# Substitutions in a minibinder against a Bacteroidota redoxin domain-containing protein

The starting design is a 68-residue helical minibinder that rests against a Bacteroidota redoxin domain-containing protein, mainly through its second, third and fourth helices. All structures and binding outcomes here are computational estimates, not measurements.

Target sequence: MRITIFWVFLTVLTWNQVSGQDIDRQALFPFELKDTLGRVVKAADFEGKALVMDFWFTGCKGCVQVAEALHKEVMPAFANDSNVVFLSICLDVNFLQWKRSLRTGMYTNAEQVNLYTMGLGADHPLFRHYRFSGCPQLLIADRSGAVLSVSPALPMVGNRASVNSCIALIEKARNQK

Starting design: MKEYTKEEVQEVLDAFKQGKKSPELKVKMHEILFQYYDKAENEEEFIEFFLENFGVDEEFLEKRVSKN

This is the structural model for those sequences.
């Protein structure tokens, strides 16, 4: 009767190790979004690039804090790196609200590829696929098109460890072909 | 990108006025918004264009288009 407990323990350990490797090999969801000019932007358009995807909505105070850290601390570390692309994905269902929020610079800047869900917001397949429950959220894909990190710890201005951790993840994504 | 005629735009707006809701309808509406947004000099002209040509105001564009 005690032998079954031993087998369950070994199975659990083996399963955890395999699950970690499988996460590192998941293909990025093949999204289609629209940029600020209404042009179609697909995940495949970024083949060979590491992607840092920032999910936000207007009125999200935490999103403003992450955007500040991204703009001031994280993105400058990659300013001359053509292998890293920063994407901004707005979940606003209100088109005019999105356009107005872009103009404020509180959530985004011109160094990002600014993308819209066509009013689907949190119901968009990309957001649903990763089971995100809110914002802020980051999603990081490596240059092979595999997801490196889902919902990593967020960078914050004045928290050097959080900024350095985010930069290290992006460097890892940039270096994995 | 699909370019909508005025007649097609009016059909989509009428569907929203009737309270129809679908992901496909929201996508069509937003394609229409993109089609006209960059043609205007500014957001005020964009809003005035919809009022003059389709009889819908800013409140409609913000609330009726956005509601699920």
């Amino acid at each position: 009767m005690r032998i079954t407990i031993f087998w369950v323990f070994l199975t659990v350990l083996t399963w955890n190790q395999v699950s970690g490797q499988d996460i590192d090999r998941q293909a990025l969801f093949p999204f289609e979004l629209k940029d600020t000019l209404g042009r179609v932007v697909k995940a495949a358009d970024f083949e060979g690039k590491a992607l840092v995807m920032d999910f936000w909505f207007t009125g999200c105070k935490g999103c403003v804090q992450v955007a500040e850290a991204l703009h001031k601390e994280v993105m400058p570390a990659f300013a001359n790196d053509s292998n890293v692309v920063f994407l901004s994905i707005c979940l606003d269902v209100n088109f005019l609200q999105w356009k107005r929020s872009l103009r404020t610079g509180m959530y985004t800047n011109a160094e990002q590829v600014n993308l819209y869900t066509m009013g689907l917001g949190a119901d968009h397949p990309l957001f649903r696929h990763y089971r995100f429950s809110g914002c802020p959220q980051l999603l990081i894909a490596d240059r092979s098109g595999a997801v490196l990190s889902v919902s990593p710890a967020l960078p914050m201005v004045g928290n050097r460890a959080s900024v350095n951790s985010c930069i290290a993840l992006i460097e890892k994504a940039r270096n994995q072909k | 990108m699909k370019e909508y005629t005025k007649e097609e735009v009016q059909e989509v707006l009428d569907a929203f006025k009737q309270g129809k809701k679908s992901p496909e309808l929201k996508v069509k509406m937003h394609e229409i918004l993109f089609q006209y947004y960059d043609k205007a000099e500014n957001e005020e002209e964009f809003i005035e264009f919809f009022l003059e040509n389709f009889g819908v105001d800013e409140e409609f564009l913000e609330k009726r288009v956005s509601k699920n």

From helix 2, binder H30, L33, F34 and Y37 gather around target F95, with F34 also reaching target K34, L37, G38, W98, Y116 and M118. Binder E43, F46 and I47 in helix 3 cover target L96. Binder E43, E58 and E62 form salt bridges with target R100, while E62 and S66 meet the target loop at V93 and N94. This design is the initial lead.

## 1. E43->P, F46->A, S66->Y

The predicted outcome of these three substitutions is no real change in binding, and the current lead stays. Binder P43 and A46 give up target L96, and the salt bridges from position 43 to target R100 and R103 disappear. Binder Y66 still lies against target V93 and N94, without the serine's hydrogen bond. Neighboring binder E44 now pairs with target R100, which may offset some of the losses.

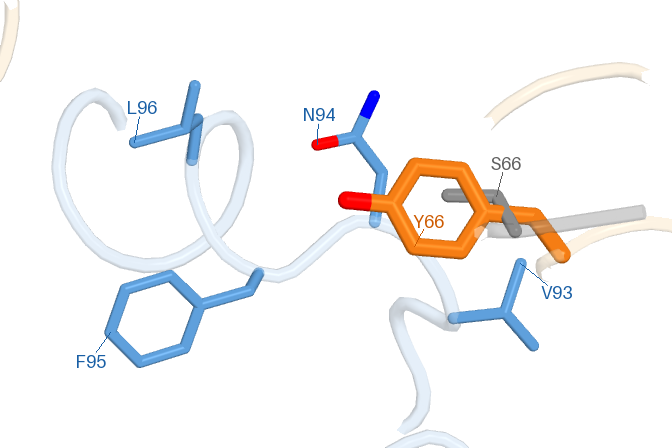
Binder S66->Y near target V93, N94, F95 and L96, with the old side chain gray, the new one orange and target residues blue. Only one of the repeated predictions is pictured each time, with dashes for its possible hydrogen bonds; the text counts only contacts that most of the models share.

## 2. F46->I

What is modeled here is F46->I, and it appears to impair binding severely. Binder F46 rests on target L96 in the current lead, but the mutant cannot be placed reliably. Since alanine is tolerated here in mutant 1, the missing ring is an incomplete explanation; the β-branched isoleucine may fit helix 3 poorly.

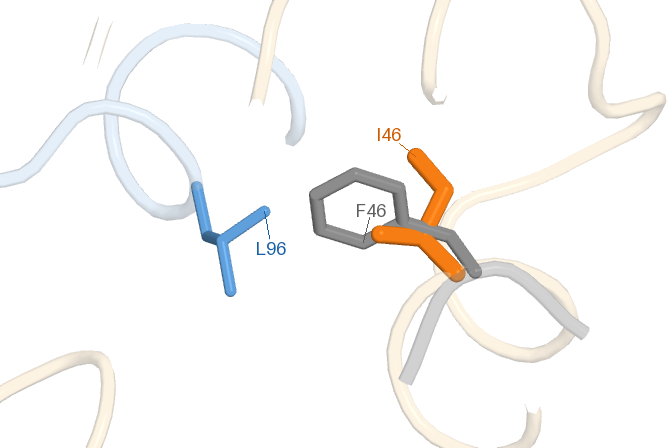
Binder F46->I beside target L96.

## 3. E43->I, F46->M, E58->K, E62->K

Put simply, these substitutions are predicted to make the binder stick far less tightly, and no credible binding mode emerges. Every glutamate that pairs with target R100 is replaced, and the incoming lysines may repel that arginine. The change at binder position 46, over target L96, could also contribute.

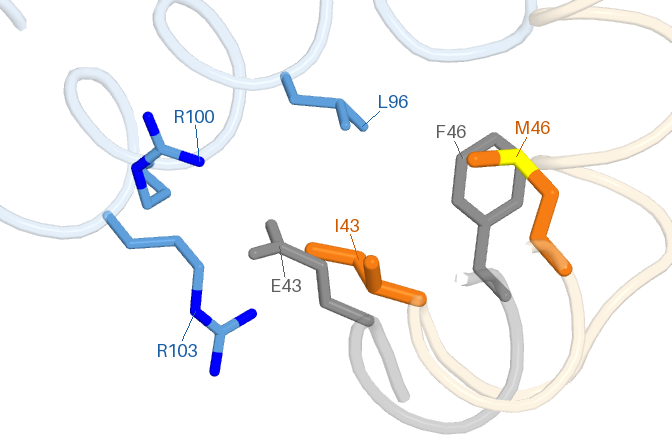
Binder E43->I and F46->M near target L96, R100 and R103.

## 4. M1->L, E62->R, S66->T

This set falls far short of the current lead in predicted binding. Binder L1 only grazes target L37 and G38, and T66 stays against target V93 and N94 but loses the hydrogen bond to V93. Binder R62 loses the salt bridge to target R100 and the backbone hydrogen bond to N94. Charge reversal near an arginine is a plausible cause, though it is not tested alone.

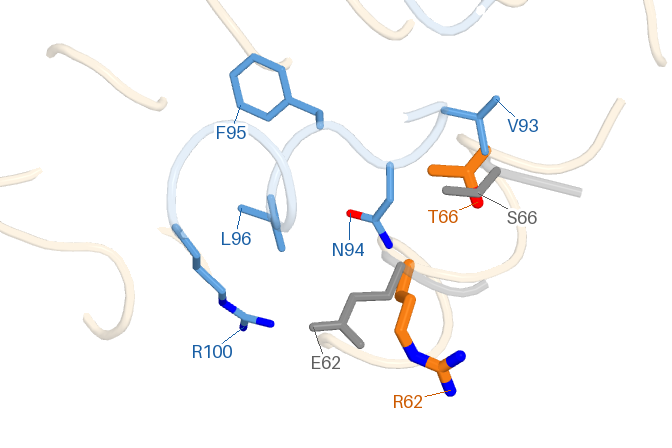
Binder S66->T and E62->R near target V93, N94, F95, L96 and R100.

## 5. A15->L, H30->N, Y37->W

Judged against the current lead, this mutant's predicted hold on the target is firmer, and all three substitutions are carried forward. Binder N30 keeps the histidine's hydrogen bond to the backbone of target M118 while touching less of the surrounding surface. Binder W37 gives up a hydrogen bond to target R103 but lays a larger ring on F95, L96 and K99, which may suit this greasy patch.

Binder L15, in helix 1, makes no lasting target contact, and binder L61 gains a backbone hydrogen bond to target N94. The credit cannot be divided among the substitutions.

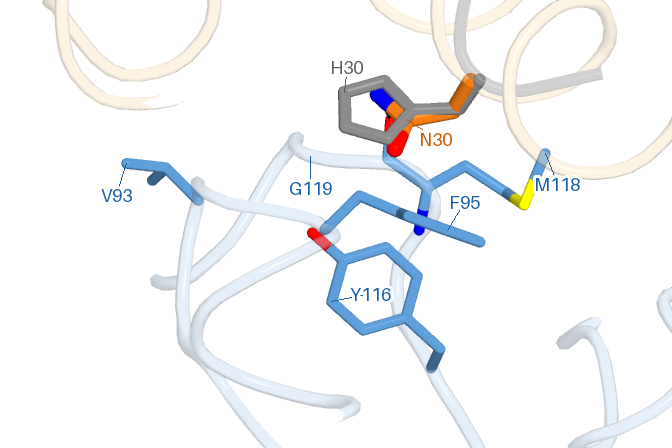
Binder H30->N near target V93, F95, Y116, M118 and G119.

## 6. M1->K, V27->A, N30->F, E43->R

The predicted effect of these substitutions on binding is a large reduction, with no dependable pose. Binder M1 and V27 had touched target G38 and L120, respectively. Phenylalanine at binder position 30 cannot supply the side-chain hydrogen bond to target M118, and arginine at 43 brings positive charge toward target R100 and R103. Any of these changes could be responsible.

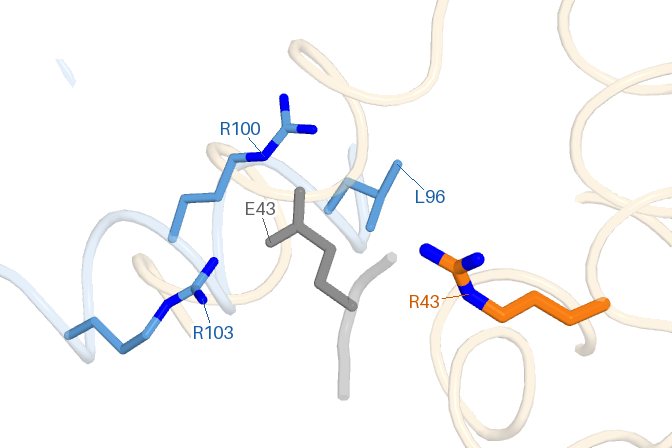
Binder E43->R near target L96, R100 and R103, with the mutant laid onto the earlier design's pose.

## 7. V65->M

The outcome of V65->M is a predicted gain in binding, and the mutant becomes the current lead. In the binder's terminal loop, valine skims target V93 and N94, and methionine skims only N94, so direct contacts do not explain the gain. Binder F46 now reaches target F95, suggesting that the longer, flexible side chain helps the surrounding residues settle.

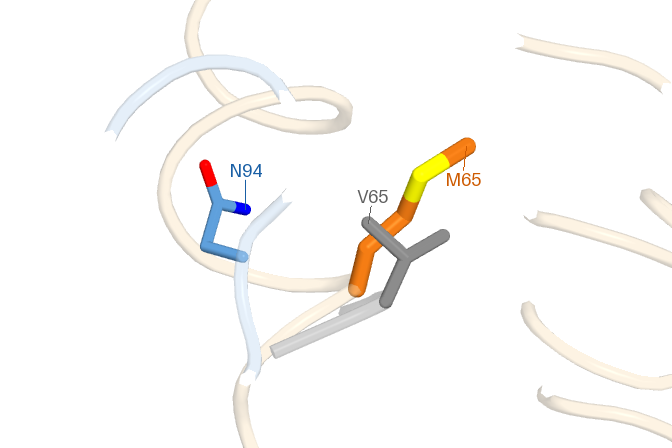
Binder V65->M beside target N94.

## 8. K26->T

In the model, K26->T appears to leave binding essentially unaffected, so the current lead is retained. Binder K26, in helix 2, merely brushes target M118 and G119, whereas threonine sits against G119 and L120. Closer contact at this edge of the site seems to add little by itself.

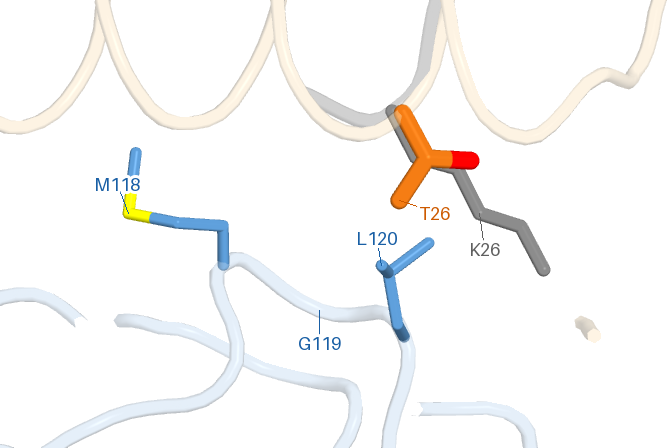
Binder K26->T near target M118, G119 and L120.

## 9. F60->E

F60->E is expected to make the binder stick much less tightly. Neither residue has a persistent target contact from this helix 4 position. However, binder L61 and E62 lose their backbone hydrogen bonds to target N94, and binder F46 shifts from target F95 to L96. The phenylalanine probably supports the binder's own packing, which a charged side chain would disturb.

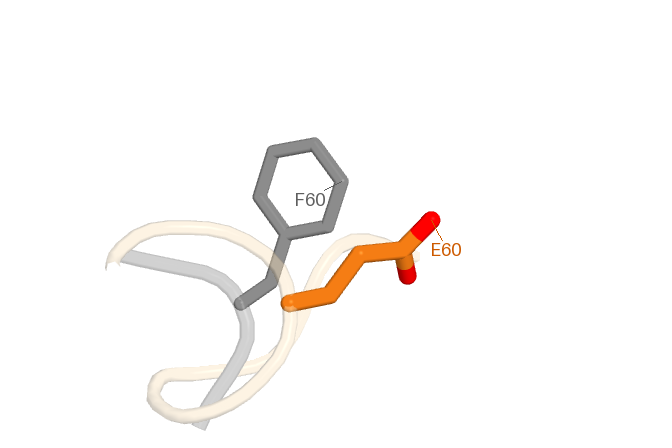
Binder F60->E, with no target residue close enough to be drawn.

## 10. K26->T, V27->F, E52->D, R64->L

This set outperforms the current lead in predicted binding, and all four substitutions are kept. Binder T26 meets target G119, and F27 packs against target M118, which valine scarcely reached; an aromatic ring is a good partner for methionine. Binder L64 gains a backbone hydrogen bond to target N94, while D52, like the glutamate before it, stays off the target. K26->T is neutral alone, so the gain probably involves the other substitutions.

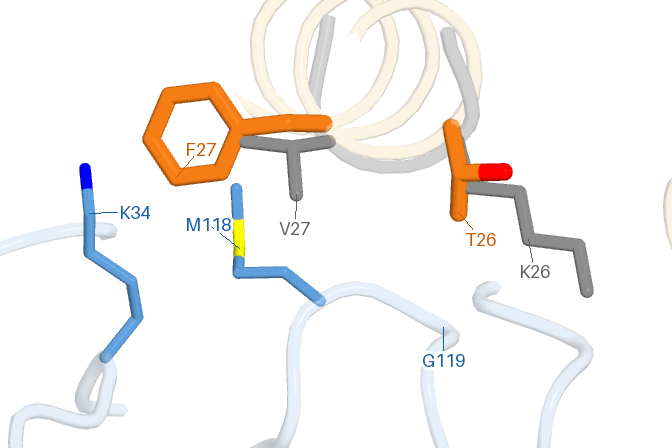
Binder K26->T and V27->F near target K34, M118 and G119.

## 11. N30->L, E43->Y, M65->W

Relative to the current lead, this mutant's modeled hold is far looser. Binder L30 touches target F95, Y116 and M118, and W65 spreads over target V93, N94 and F95. Yet L30 loses the hydrogen bond to M118, and binder Y43 trades the salt bridges with target R100 and R103 for a hydrogen bond to R100. The added nonpolar contact apparently fails to compensate for these polar interactions.

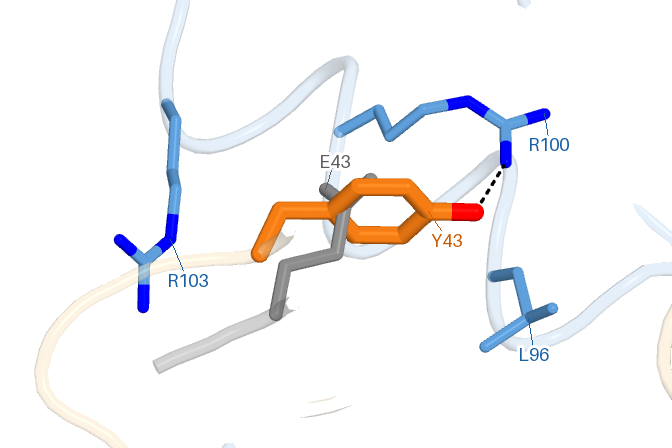
Binder E43->Y near target L96, R100 and R103.

## 12. F27->L, E31->K, D38->P

The computed effect of these substitutions is a steep reduction in binding, and the mutant's placement is uncertain. Binder F27 had rested on target M118, while E31 and D38 made only glancing contacts. Lysine at binder position 31 may repel target K34, and proline at 38 may distort helix 2, but neither effect is isolated.

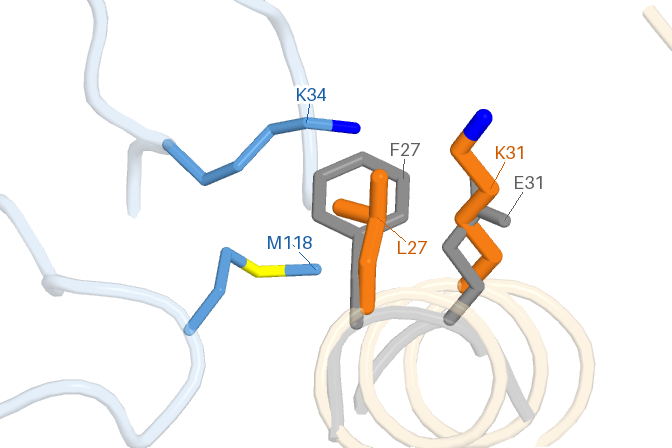
Binder F27->L and E31->K near target K34 and M118, with the mutant laid onto the earlier design's pose.

## 13. E62->Y

The predicted outcome of E62->Y is a loss of binding. Binder Y62 keeps the backbone hydrogen bond to target N94 and adds one to target Q97, but loses the salt bridge to R100. Together with the lysine and arginine mutants, this suggests that position 62 prefers an acid.

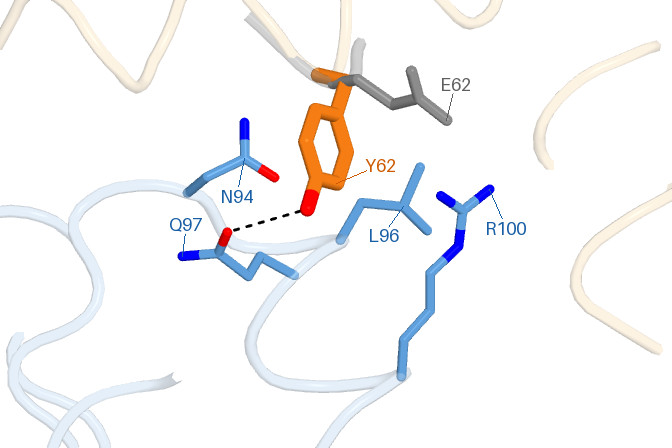
Binder E62->Y near target N94, L96, Q97 and R100.

## 14. N30->L

Modeled on its own, N30->L appears to impair binding greatly, leaving no trustworthy pose. Leucine is about the size of asparagine but cannot hydrogen-bond to the backbone of target M118. Histidine and asparagine both make that bond, whereas every mutant with leucine or phenylalanine here fares badly, so polarity appears to matter.

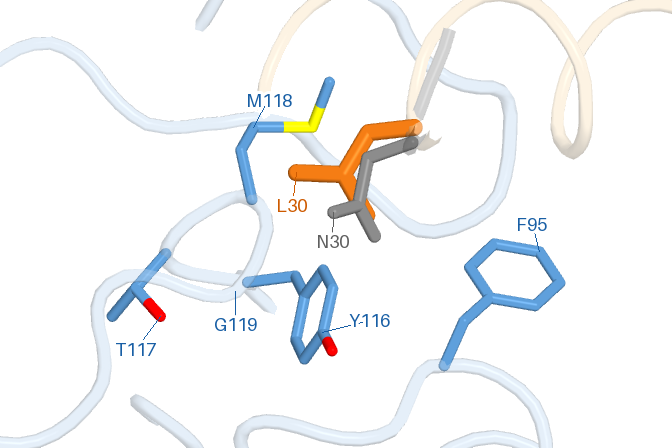
Binder N30->L near target F95, Y116, T117, M118 and G119, with the mutant laid onto the earlier design's pose.

## 15. I47->K

Simply put, I47->K is predicted to make the binder stick far less tightly, and no convincing complex forms. Binder I47 only lightly touches target L96 and R100. Lysine may bring an unwelcome charge near R100, or disrupt the packing that isoleucine provides around helix 3.

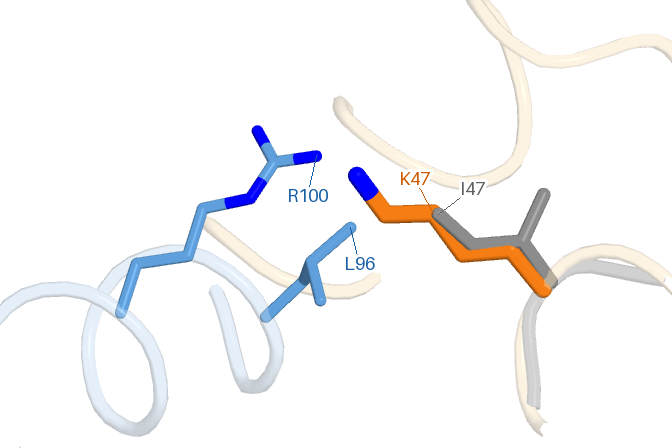
Binder I47->K near target L96 and R100, with the mutant laid onto the earlier design's pose.

## 16. L61->V

L61->V underperforms the current lead by a wide margin in predicted binding. Binder positions 61 and 62 both lose their backbone hydrogen bonds to target N94, and binder E58 loses its salt bridge to target R100. Valine offers the same backbone groups as leucine, so its shorter, branched side chain presumably alters how helix 4 sits.

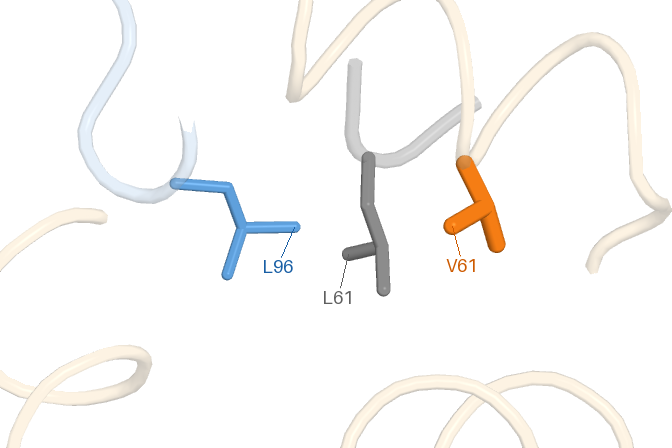
Binder L61->V near target L96.

## 17. F34->E, E43->D, E58->L

Compared with the current lead, this mutant's predicted hold is much looser, with no well-defined pose. Binder F34 had nestled among target K34, T36, L37, G38, F95, W98 and M118, a largely nonpolar pocket that should suit glutamate poorly. Binder D43 also has a shorter reach toward target R100 and R103, and L58 cannot form a salt bridge, so the loss may be shared.

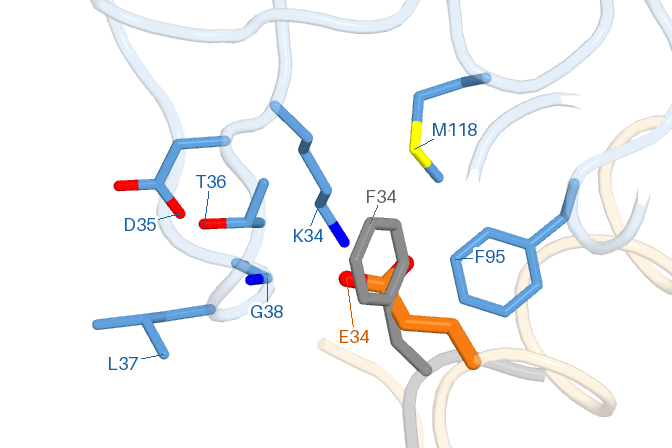
Binder F34->E near target K34, D35, T36, L37, G38, F95 and M118.

## 18. I47->L

The predicted effect of I47->L on binding is a large reduction. Leucine still grazes target L96, but binder F46 moves from target F95 to L96, and binder L61 and E62 lose their backbone hydrogen bonds to target N94. Since both lysine and leucine fare poorly, isoleucine's particular shape may help position helices 3 and 4.

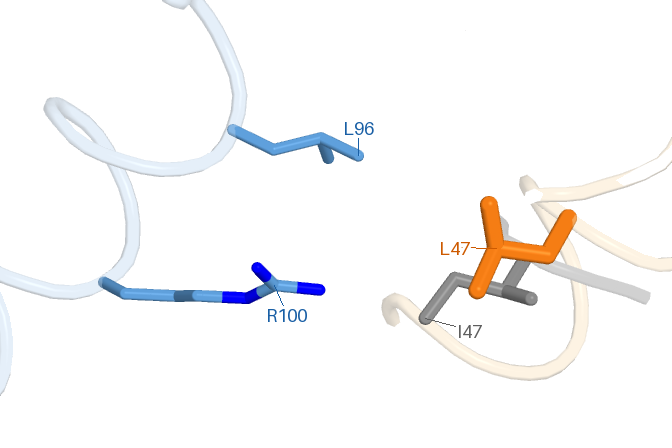
Binder I47->L near target L96 and R100.

## The final design and what the target favors

The best design overall is mutant 10, whose interface is modeled with confidence and whose predicted binding far exceeds that of the start. It carries A15->L, K26->T, V27->F, H30->N, Y37->W, E52->D, R64->L and V65->M.

Final design: MKEYTKEEVQEVLDLFKQGKKSPELTFKMNEILFQYWDKAENEEEFIEFFLDNFGVDEEFLEKLMSKN

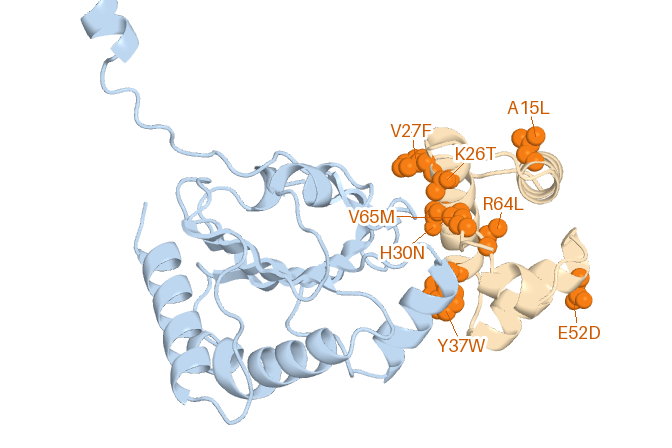
The whole final complex, with the target pale blue, the binder pale orange and side chains that differ from the start as orange spheres.

The predictions favor a nonpolar center, with binder L33, F34, W37 and F46 around target F95 and W37 also covering L96. Beside target M118, they favor a hydrogen-bonding side chain at binder position 30, with F27 packed nearby. Target R100 and R103 are best met by acids, here binder E43, E58 and E62, although E44 may stand in for E43.

Target N94 is held by the backbone of binder L61, E62 and L64, an arrangement that seems to depend on the side chains of I47, F60 and L61. Methionine is preferred over valine at binder position 65. The predictions argue against positive charge facing the target's arginines, a nonpolar residue at binder position 30, and even conservative substitutions at 46, 47 and 61, such as F46->I, I47->L and L61->V.